User: The target is ribosome-binding factor A from the FCB group.

Target sequence: MPSYRPESVGKAIQVALSEILHTETRDPGLSEVTITAVTMSRDLRTARVYISVMSGSVAQTEALERLMGAISFLRRALAQRVQLRHVPELVFAWDDSITQGARIEQLLNNLNT

Starting minibinder: SDEIEALIREVEARIARMSPEESEFARKVLEDLKRGNYSRERKRRILRDLLNNLRAAERFEAQ

In silico complex, binder last:
């Protein structure tokens, strides 16, 4: 009866994937990966998952390898946590907004000291 | 072999169409593959994964 909006579905998936990574990632290659946002396609069949990998703490190559190798597992775990008509395909995108925000905070903090 | 070089060329072609900020991750992965001690099989797999993700991102943007 209630329609799910793409924004609401995206937030539910973001929370669920973050929990899956937190509870399932004792792997150092994924321990520093953060999911910062999820954007849904209009038909809800694809999820663009924005990730951030902190420089110097996780090899970016290893993070990509681990995420791409885990897609089937992530989709299965997602299906158990979120009621979805379709379990979306996952596409990873880089989000450097957190890196930019931290950089700006560092610059502002330096000005205040 | 030939497949690895072809995959690198396809990734580089896509990077050339992206802004420096958007492409930074892919460039770093390519640099790591060239510098690092990766088996040929692992290198091929990572390049395919990178290319597949870049292609899917392009399709998402086209909608």
């Amino acid at each position: 009866m209630p329609s799910y909006r793409p924004e609401s579905v995206g937030k539910a998936i973001q929370v669920a994937l973050s929990e899956i990574l937190h509870t399932e990632t004792r792997d150092p290659g994924l321990s520093e990966v953060t999911i910062t946002a999820v954007t849904m396609s209009r038909d809800l069949r694809t999820a663009r998952v924005y990730i951030s990998v902190m420089s110097g703490s996780v090899a970016q190559t290893e993070a990509l390898e681990r995420l791409m190798g885990a897609i089937s597992f992530l989709r299965r775990a997602l299906a158990q946590r979120v009621q979805l008509r379709h379990v979306p395909e996952l596409v990873f995108a880089w989000d450097d907004s957190i890196t930019q925000g931290a950089r700006i905070e560092q610059l502002l903090n330096n000005l205040n000291t | 072999s030939d497949e690895i070089e072809a995959l690198i060329r396809e990734v580089e072609a896509r990077i050339a169409r992206m802004s420096p900020e958007e492409s930074e991750f892919a460039r770093k992965v390519l640099e790591d593959l060239k510098r690092g001690n990766y088996s040929r099989e692992r290198k091929r797999r990572i390049l395919r994964d990178l290319l597949n993700n870049l292609r899917a991102a392009e399709r998402f943007e086209a909608q």

Model: Every structure and outcome here comes from computational prediction, with no laboratory measurement behind it.

User: Imagine the starting binder with p.Phe60Trp. How does its affinity compare?

Model: It is predicted to be lower. The binder's Phe60, in helix 3, rests against target Thr39, Met40, Ser41, Thr46 and Arg48. Tryptophan keeps these contacts except Met40, suggesting that its larger ring fits less well. The starting design stays.

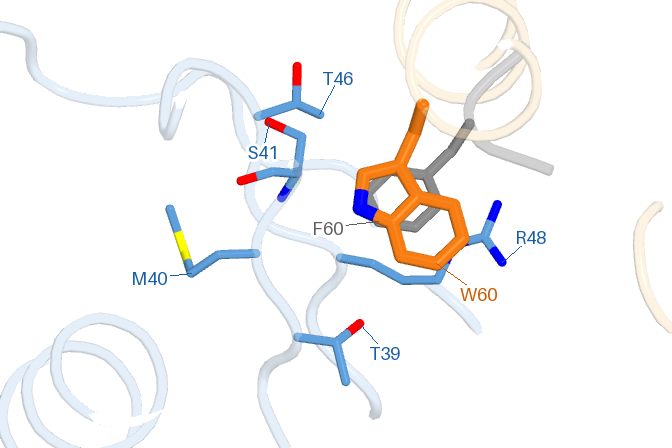
p.Phe60Trp beside target Thr39, Met40, Ser41, Thr46 and Arg48, with the old side chain gray, the new one orange and the target blue. Dashes in these pictures mark polar contacts in a single prediction; the text follows the consensus of the predictions, so the two can differ.

User: What is the effect of p.Tyr38Gly/p.Ala56Asp?

Model: Strongly negative, by prediction. The binder's loop residue Tyr38 contacts target Thr61, and its Ala56 contacts target Val91. The variant cannot be placed reliably. Losing the ring or putting a charge beside valine could each be costly, but their effects can't be separated.

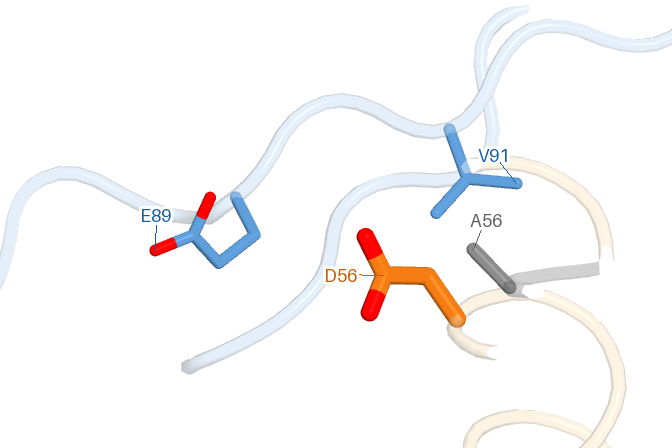
p.Ala56Asp with target Glu89 and Val91.

User: Is p.Phe25Glu expected to enhance or reduce affinity?

Model: It is expected to enhance it. In binder helix 2, Phe25 lies against target Leu64 and Trp94. Glutamate keeps Trp94 and hydrogen-bonds to target Gln60. The binder also shifts, bringing its Lys28 to target Ser57 and its Val29 to target Gln60 and Trp94, so the gain may reflect the new seating. This becomes the best design so far.

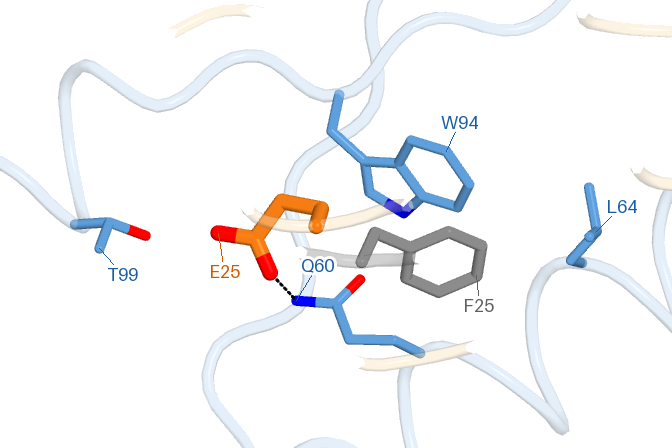
p.Phe25Glu among target Gln60, Leu64, Trp94 and Thr99.

User: How does a version with p.Arg42Leu compare with that one?

Model: Its predicted affinity is much lower. The binder's Arg42, in helix 3, lies against target Glu65 and forms a salt bridge with it. Leucine cannot pair with that charge, which probably explains why no dependable binding arrangement emerges.

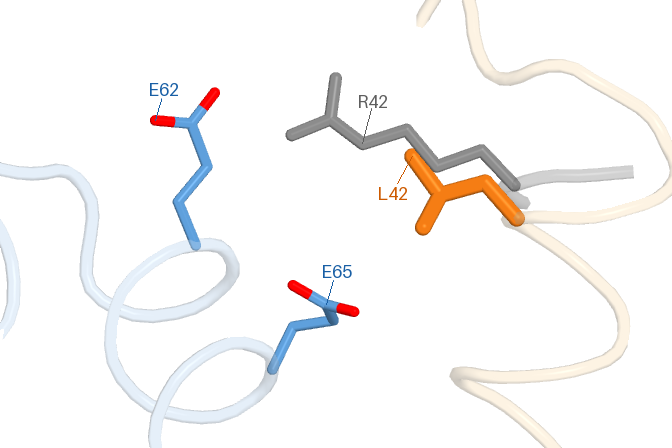
p.Arg42Leu near target Glu62 and Glu65.

User: What does p.Ala26Ile/p.Phe60Thr do to binding?

Model: The predicted effect is strongly negative, and the binder's placement becomes uncertain. Its Ala26 only grazes target Trp94, while its Phe60 covers the patch from target Thr39 to Arg48. Threonine seems too small to replace that ring, though isoleucine might also crowd helix 2.

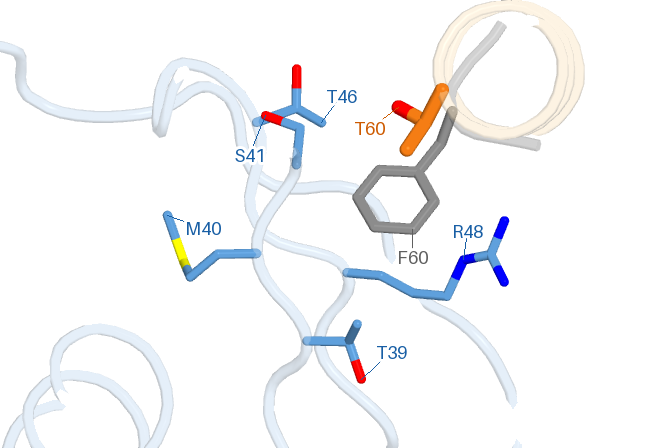
p.Phe60Thr overlaid on the earlier pose, with target Thr39, Met40, Ser41, Thr46 and Arg48.

User: Should p.Lys28Met raise or lower affinity?

Model: It is expected to lower it. Binder residue 28 trades target Ser57 for Trp94, and the pose moves. The binder's Glu25 gains contacts around target Leu64, Ala93 and Trp94 but loses its hydrogen bond to Gln60, while binder Val29 leaves target Gln60 and Thr61. The exchange appears unfavorable.

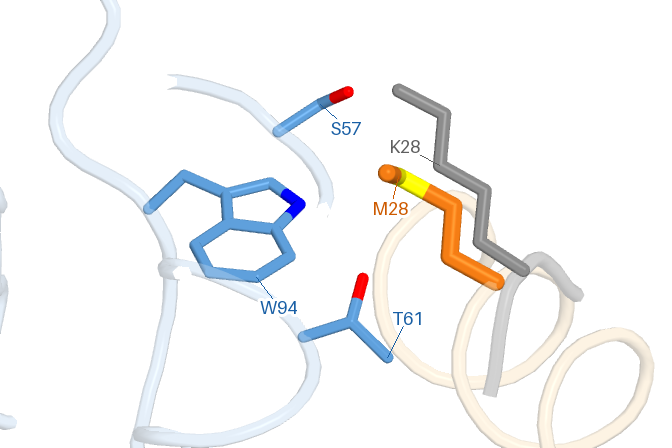
p.Lys28Met with target Ser57, Thr61 and Trp94, the old binder overlaid on the new pose.

User: Suppose the only difference from the best design so far is p.Arg45Phe.

Model: Predicted affinity is far lower, with no trustworthy pose. The binder's Arg45, one turn from its Arg42, also forms a salt bridge with target Glu65. An uncharged ring cannot, so both arginines appear to matter here.

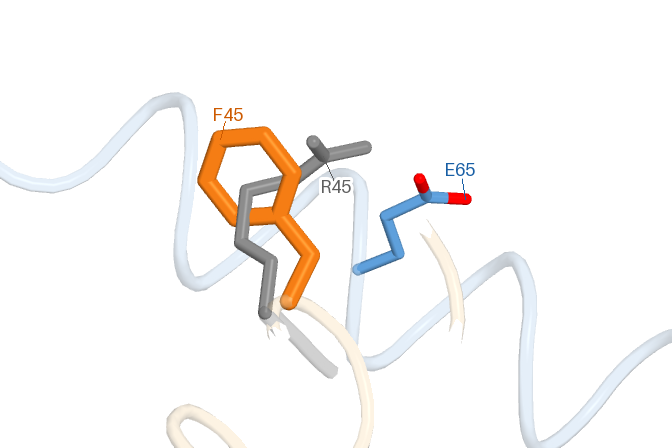
p.Arg45Phe overlaid on the earlier pose, beside target Glu65.

User: What effect does p.Glu24Asp have?

Model: A neutral one, in the prediction. The binder's Glu24 pairs with target Arg103 but sits near the like charge of target Asp96. The shorter aspartate loses the pairing and stays near Asp96. A salt bridge appearing between binder Arg59 and target Glu89 may compensate. The best design so far still carries only p.Phe25Glu.

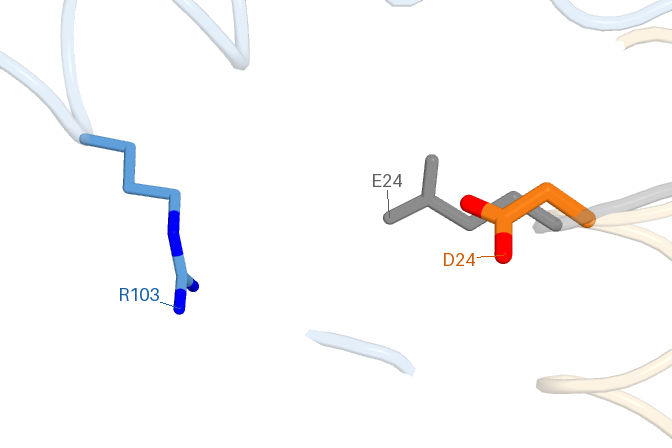
p.Glu24Asp with target Arg103.

User: Is p.Glu25Leu expected to strengthen or weaken binding?

Model: It is expected to strengthen it. The binder gives up its hydrogen bond to target Gln60, but leucine nestles against target Leu64, Phe92, Ala93 and Trp94. Binder Arg59 also pairs with target Glu89. Since phenylalanine trails even glutamate here, shape probably matters as much as hydrophobicity. Leu25 is carried forward.

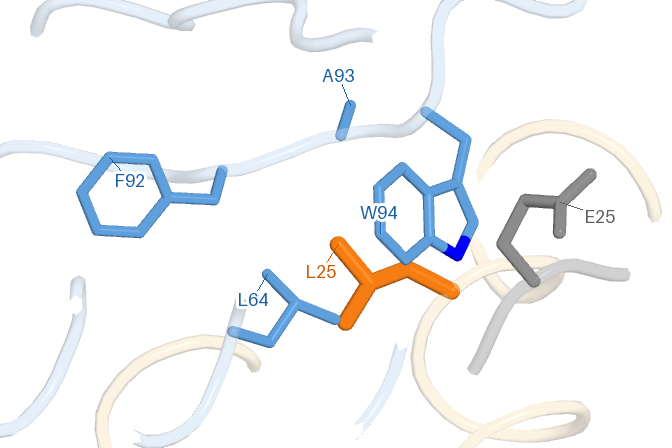
p.Glu25Leu against target Leu64, Phe92, Ala93 and Trp94, the old binder overlaid on the new pose.

User: Imagine adding p.Ile46Leu. How does affinity compare?

Model: It is predicted to be much lower. Both side chains, in binder helix 3, touch target Glu65. However, binder Arg45 loses its salt bridge to Glu65, and binder Tyr38 leaves target Thr61. Moving the branch may unsettle these neighbors in this design, although the local contact doesn't explain so large a drop.

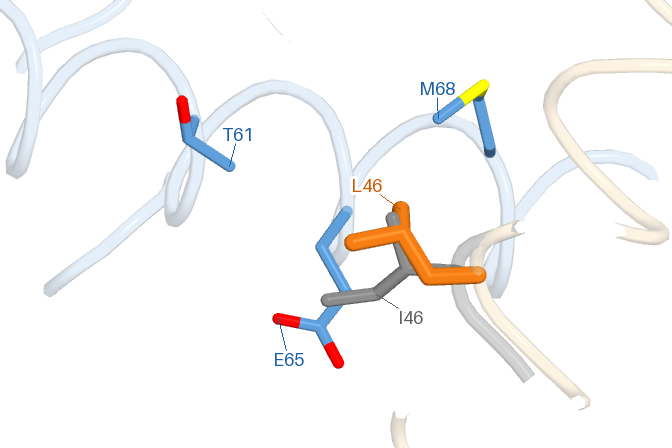
p.Ile46Leu with target Thr61, Glu65 and Met68.

User: What is the effect of p.Arg42Glu/p.Leu50Phe?

Model: Strongly negative, as modelled, with no credible complex. The binder's Arg42 salt bridge gives way to an acid that would be expected to repel target Glu65. Binder Leu50, just brushing target Met68, also grows bulkier. The result fits the earlier loss of Arg42, but phenylalanine's share is unknown.

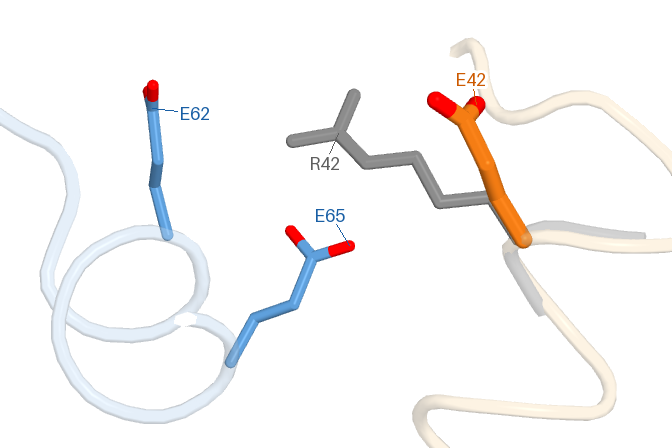
p.Arg42Glu overlaid on the earlier pose, near target Glu62 and Glu65.

User: Should p.Glu24Ile/p.Glu61Met enhance or reduce affinity?

Model: It is expected to reduce it sharply. Binder Ile24 removes the like charge near target Asp96 and touches both Asp96 and Trp94. Meanwhile, binder Glu61 has a salt bridge to target Arg48, which methionine hardly reaches. That lost pairing is a plausible cause, but neither mutation is tested alone.

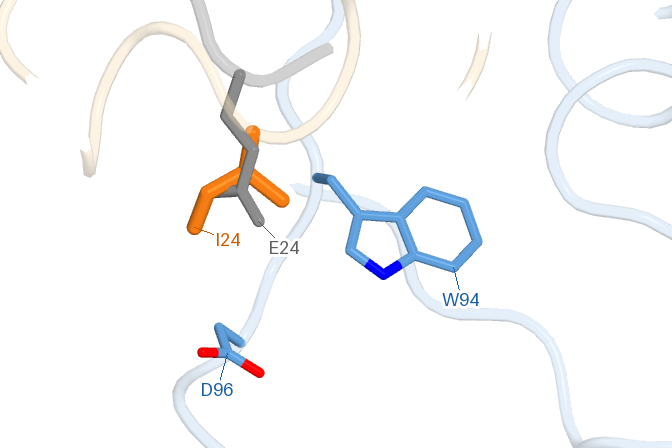
p.Glu24Ile beside target Trp94 and Asp96.

User: How does a version with p.Lys28Gln/p.Ala56Arg compare?

Model: Its predicted affinity is comparable. Both binder positions start with only faint contacts. Gln28 hydrogen-bonds to target Trp94, while Arg56 lies along target Glu89 and Val91 and hydrogen-bonds to the Leu90 backbone. These additions bring no net gain, perhaps because ordering flexible side chains has a cost. Neither is kept.

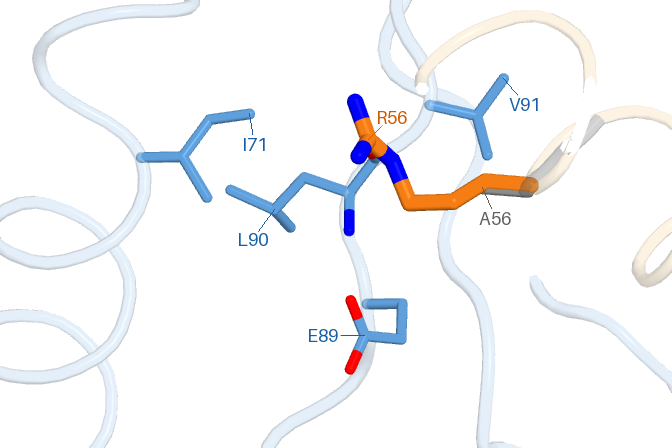
p.Ala56Arg with target Ile71, Glu89, Leu90 and Val91.

User: What does p.Asn53Ile/p.Phe60Met do?

Model: The prediction is strongly negative, leaving the binder's position unresolved. Its Asn53 touches target Val91 and hydrogen-bonds to the backbone of target Phe92, which an isoleucine side chain cannot do. Methionine also removes the binder's ring from the Thr39 to Arg48 patch. Either loss could be responsible.

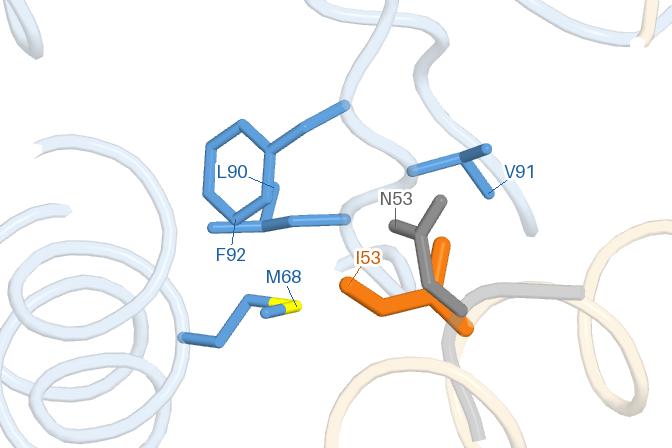
p.Asn53Ile overlaid on the earlier pose, with target Met68, Leu90, Val91 and Phe92.

User: Is p.Asn53Gln expected to be enhancing or reducing?

Model: It is expected to be neither. The binder's glutamine preserves the contact with target Val91 and the bond to the Phe92 backbone, adding target Met68 and a bond to the Leu90 backbone. Binder Tyr38 loses target Thr61. Either amide seems to suit this strand edge, and Asn53 stays.

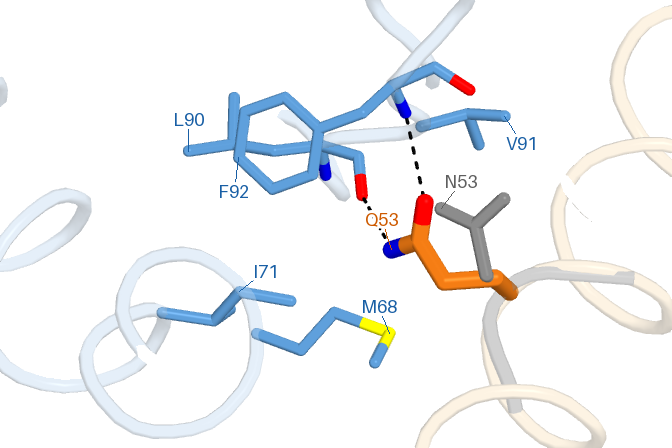
p.Asn53Gln with target Met68, Ile71, Leu90, Val91 and Phe92.

User: Imagine the best design so far with p.Ala57Asp.

Model: Predicted affinity is lower. Binder Ala57 lightly touches target Val91, whereas aspartate presses against it and forms a salt bridge with target Arg48. Yet binder Leu25 loses target Leu64, Phe92 and Ala93. The new charge pair apparently comes at the expense of more useful hydrophobic packing.

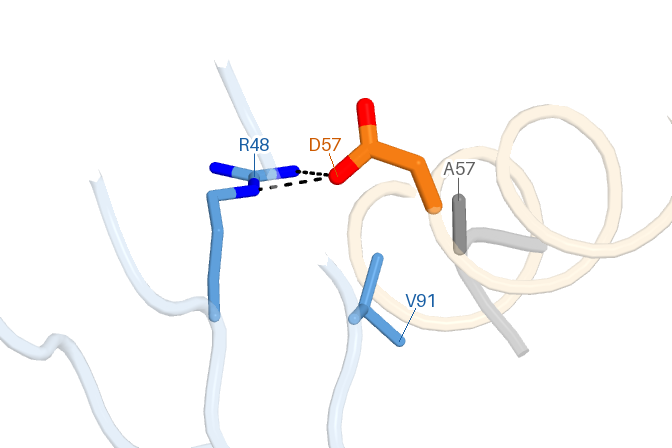
p.Ala57Asp beside target Arg48 and Val91.

User: What is the effect of p.Asp49Tyr/p.Gln63Asn?

Model: Positive, by prediction. Binder Asp49 touches only target Met68, while tyrosine spreads across target Glu65, Met68 and Gly69 and removes an acid from that neighborhood. At the binder's tail, Asn63 has a backbone hydrogen bond with target Arg42 and touches Asp43, but loses Gln63's contact with target Ser41. Tyrosine's broader coverage is a plausible explanation, though its contribution isn't isolated. Both mutations join Leu25 in the best design so far.

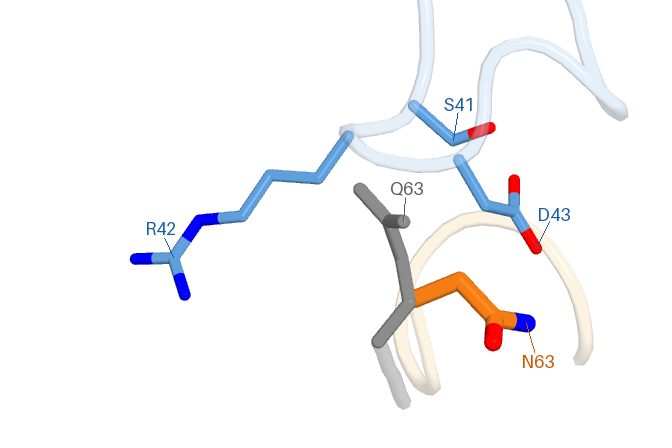
p.Gln63Asn with target Ser41, Arg42 and Asp43.

User: Should p.Arg35Thr/p.Ile46Leu raise or lower affinity?

Model: It is expected to do neither. Binder Arg35 merely skims target Ser57, and threonine makes no lasting contact. Binder Leu46 keeps isoleucine's contacts with target Thr61 and Glu65. Its earlier penalty thus seems to depend on context, with Tyr49, Asn63 or Thr35 possibly making the difference. Neither mutation is kept.

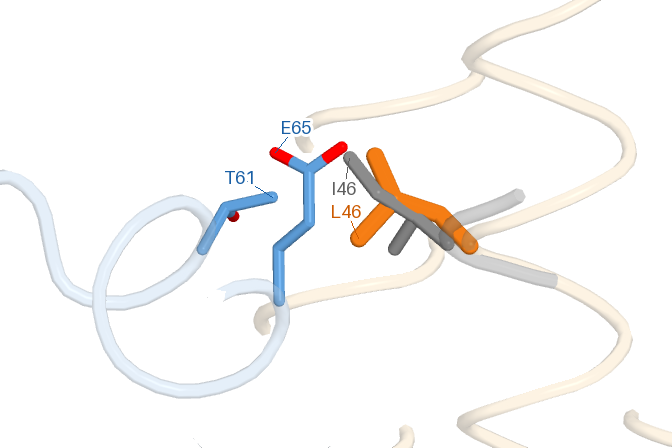
p.Ile46Leu with target Thr61 and Glu65.

User: Which design is best overall, and what does this target want?

Model: The best carries p.Phe25Leu/p.Asp49Tyr/p.Gln63Asn. It is predicted to bind far better than the start, with a confidently modelled interface.

Final sequence: SDEIEALIREVEARIARMSPEESELARKVLEDLKRGNYSRERKRRILRYLLNNLRAAERFEAN

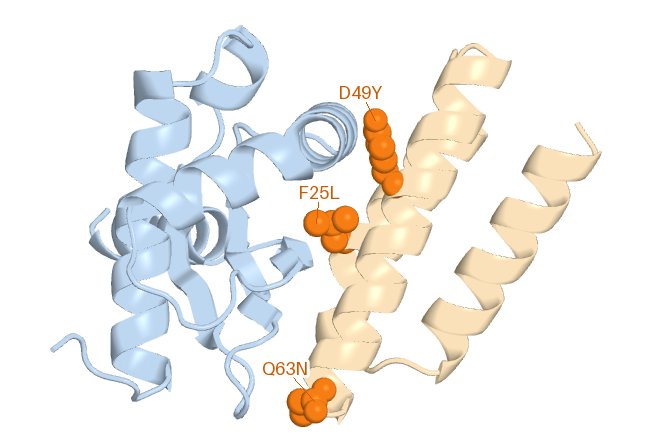
The final complex, with the target pale blue, the binder pale orange and side chains that differ from the start as orange spheres.

The predictions favor leucine at binder position 25, against the hydrophobic patch of target Leu64, Phe92, Ala93 and Trp94, and phenylalanine at binder position 60, over target Thr39 to Ser41 and Thr46 to Arg48. Around target Glu65, they favor arginines at binder positions 42 and 45, with isoleucine the safer choice at 46.

They also favor an amide at binder position 53 for the target's Phe92 backbone, and tyrosine at 49 across target Met68 and Gly69, tested only together with binder Asn63. Keeping binder Glu61 opposite target Arg48 looks prudent, though that evidence also comes from paired mutations.

They disfavor removing the positive charges facing target Glu65, enlarging binder Phe60, and introducing methionine at binder position 28 or aspartate at 57. Extra hydrogen bonds and salt bridges do not reliably improve predicted affinity, especially when they displace the packing around binder Leu25.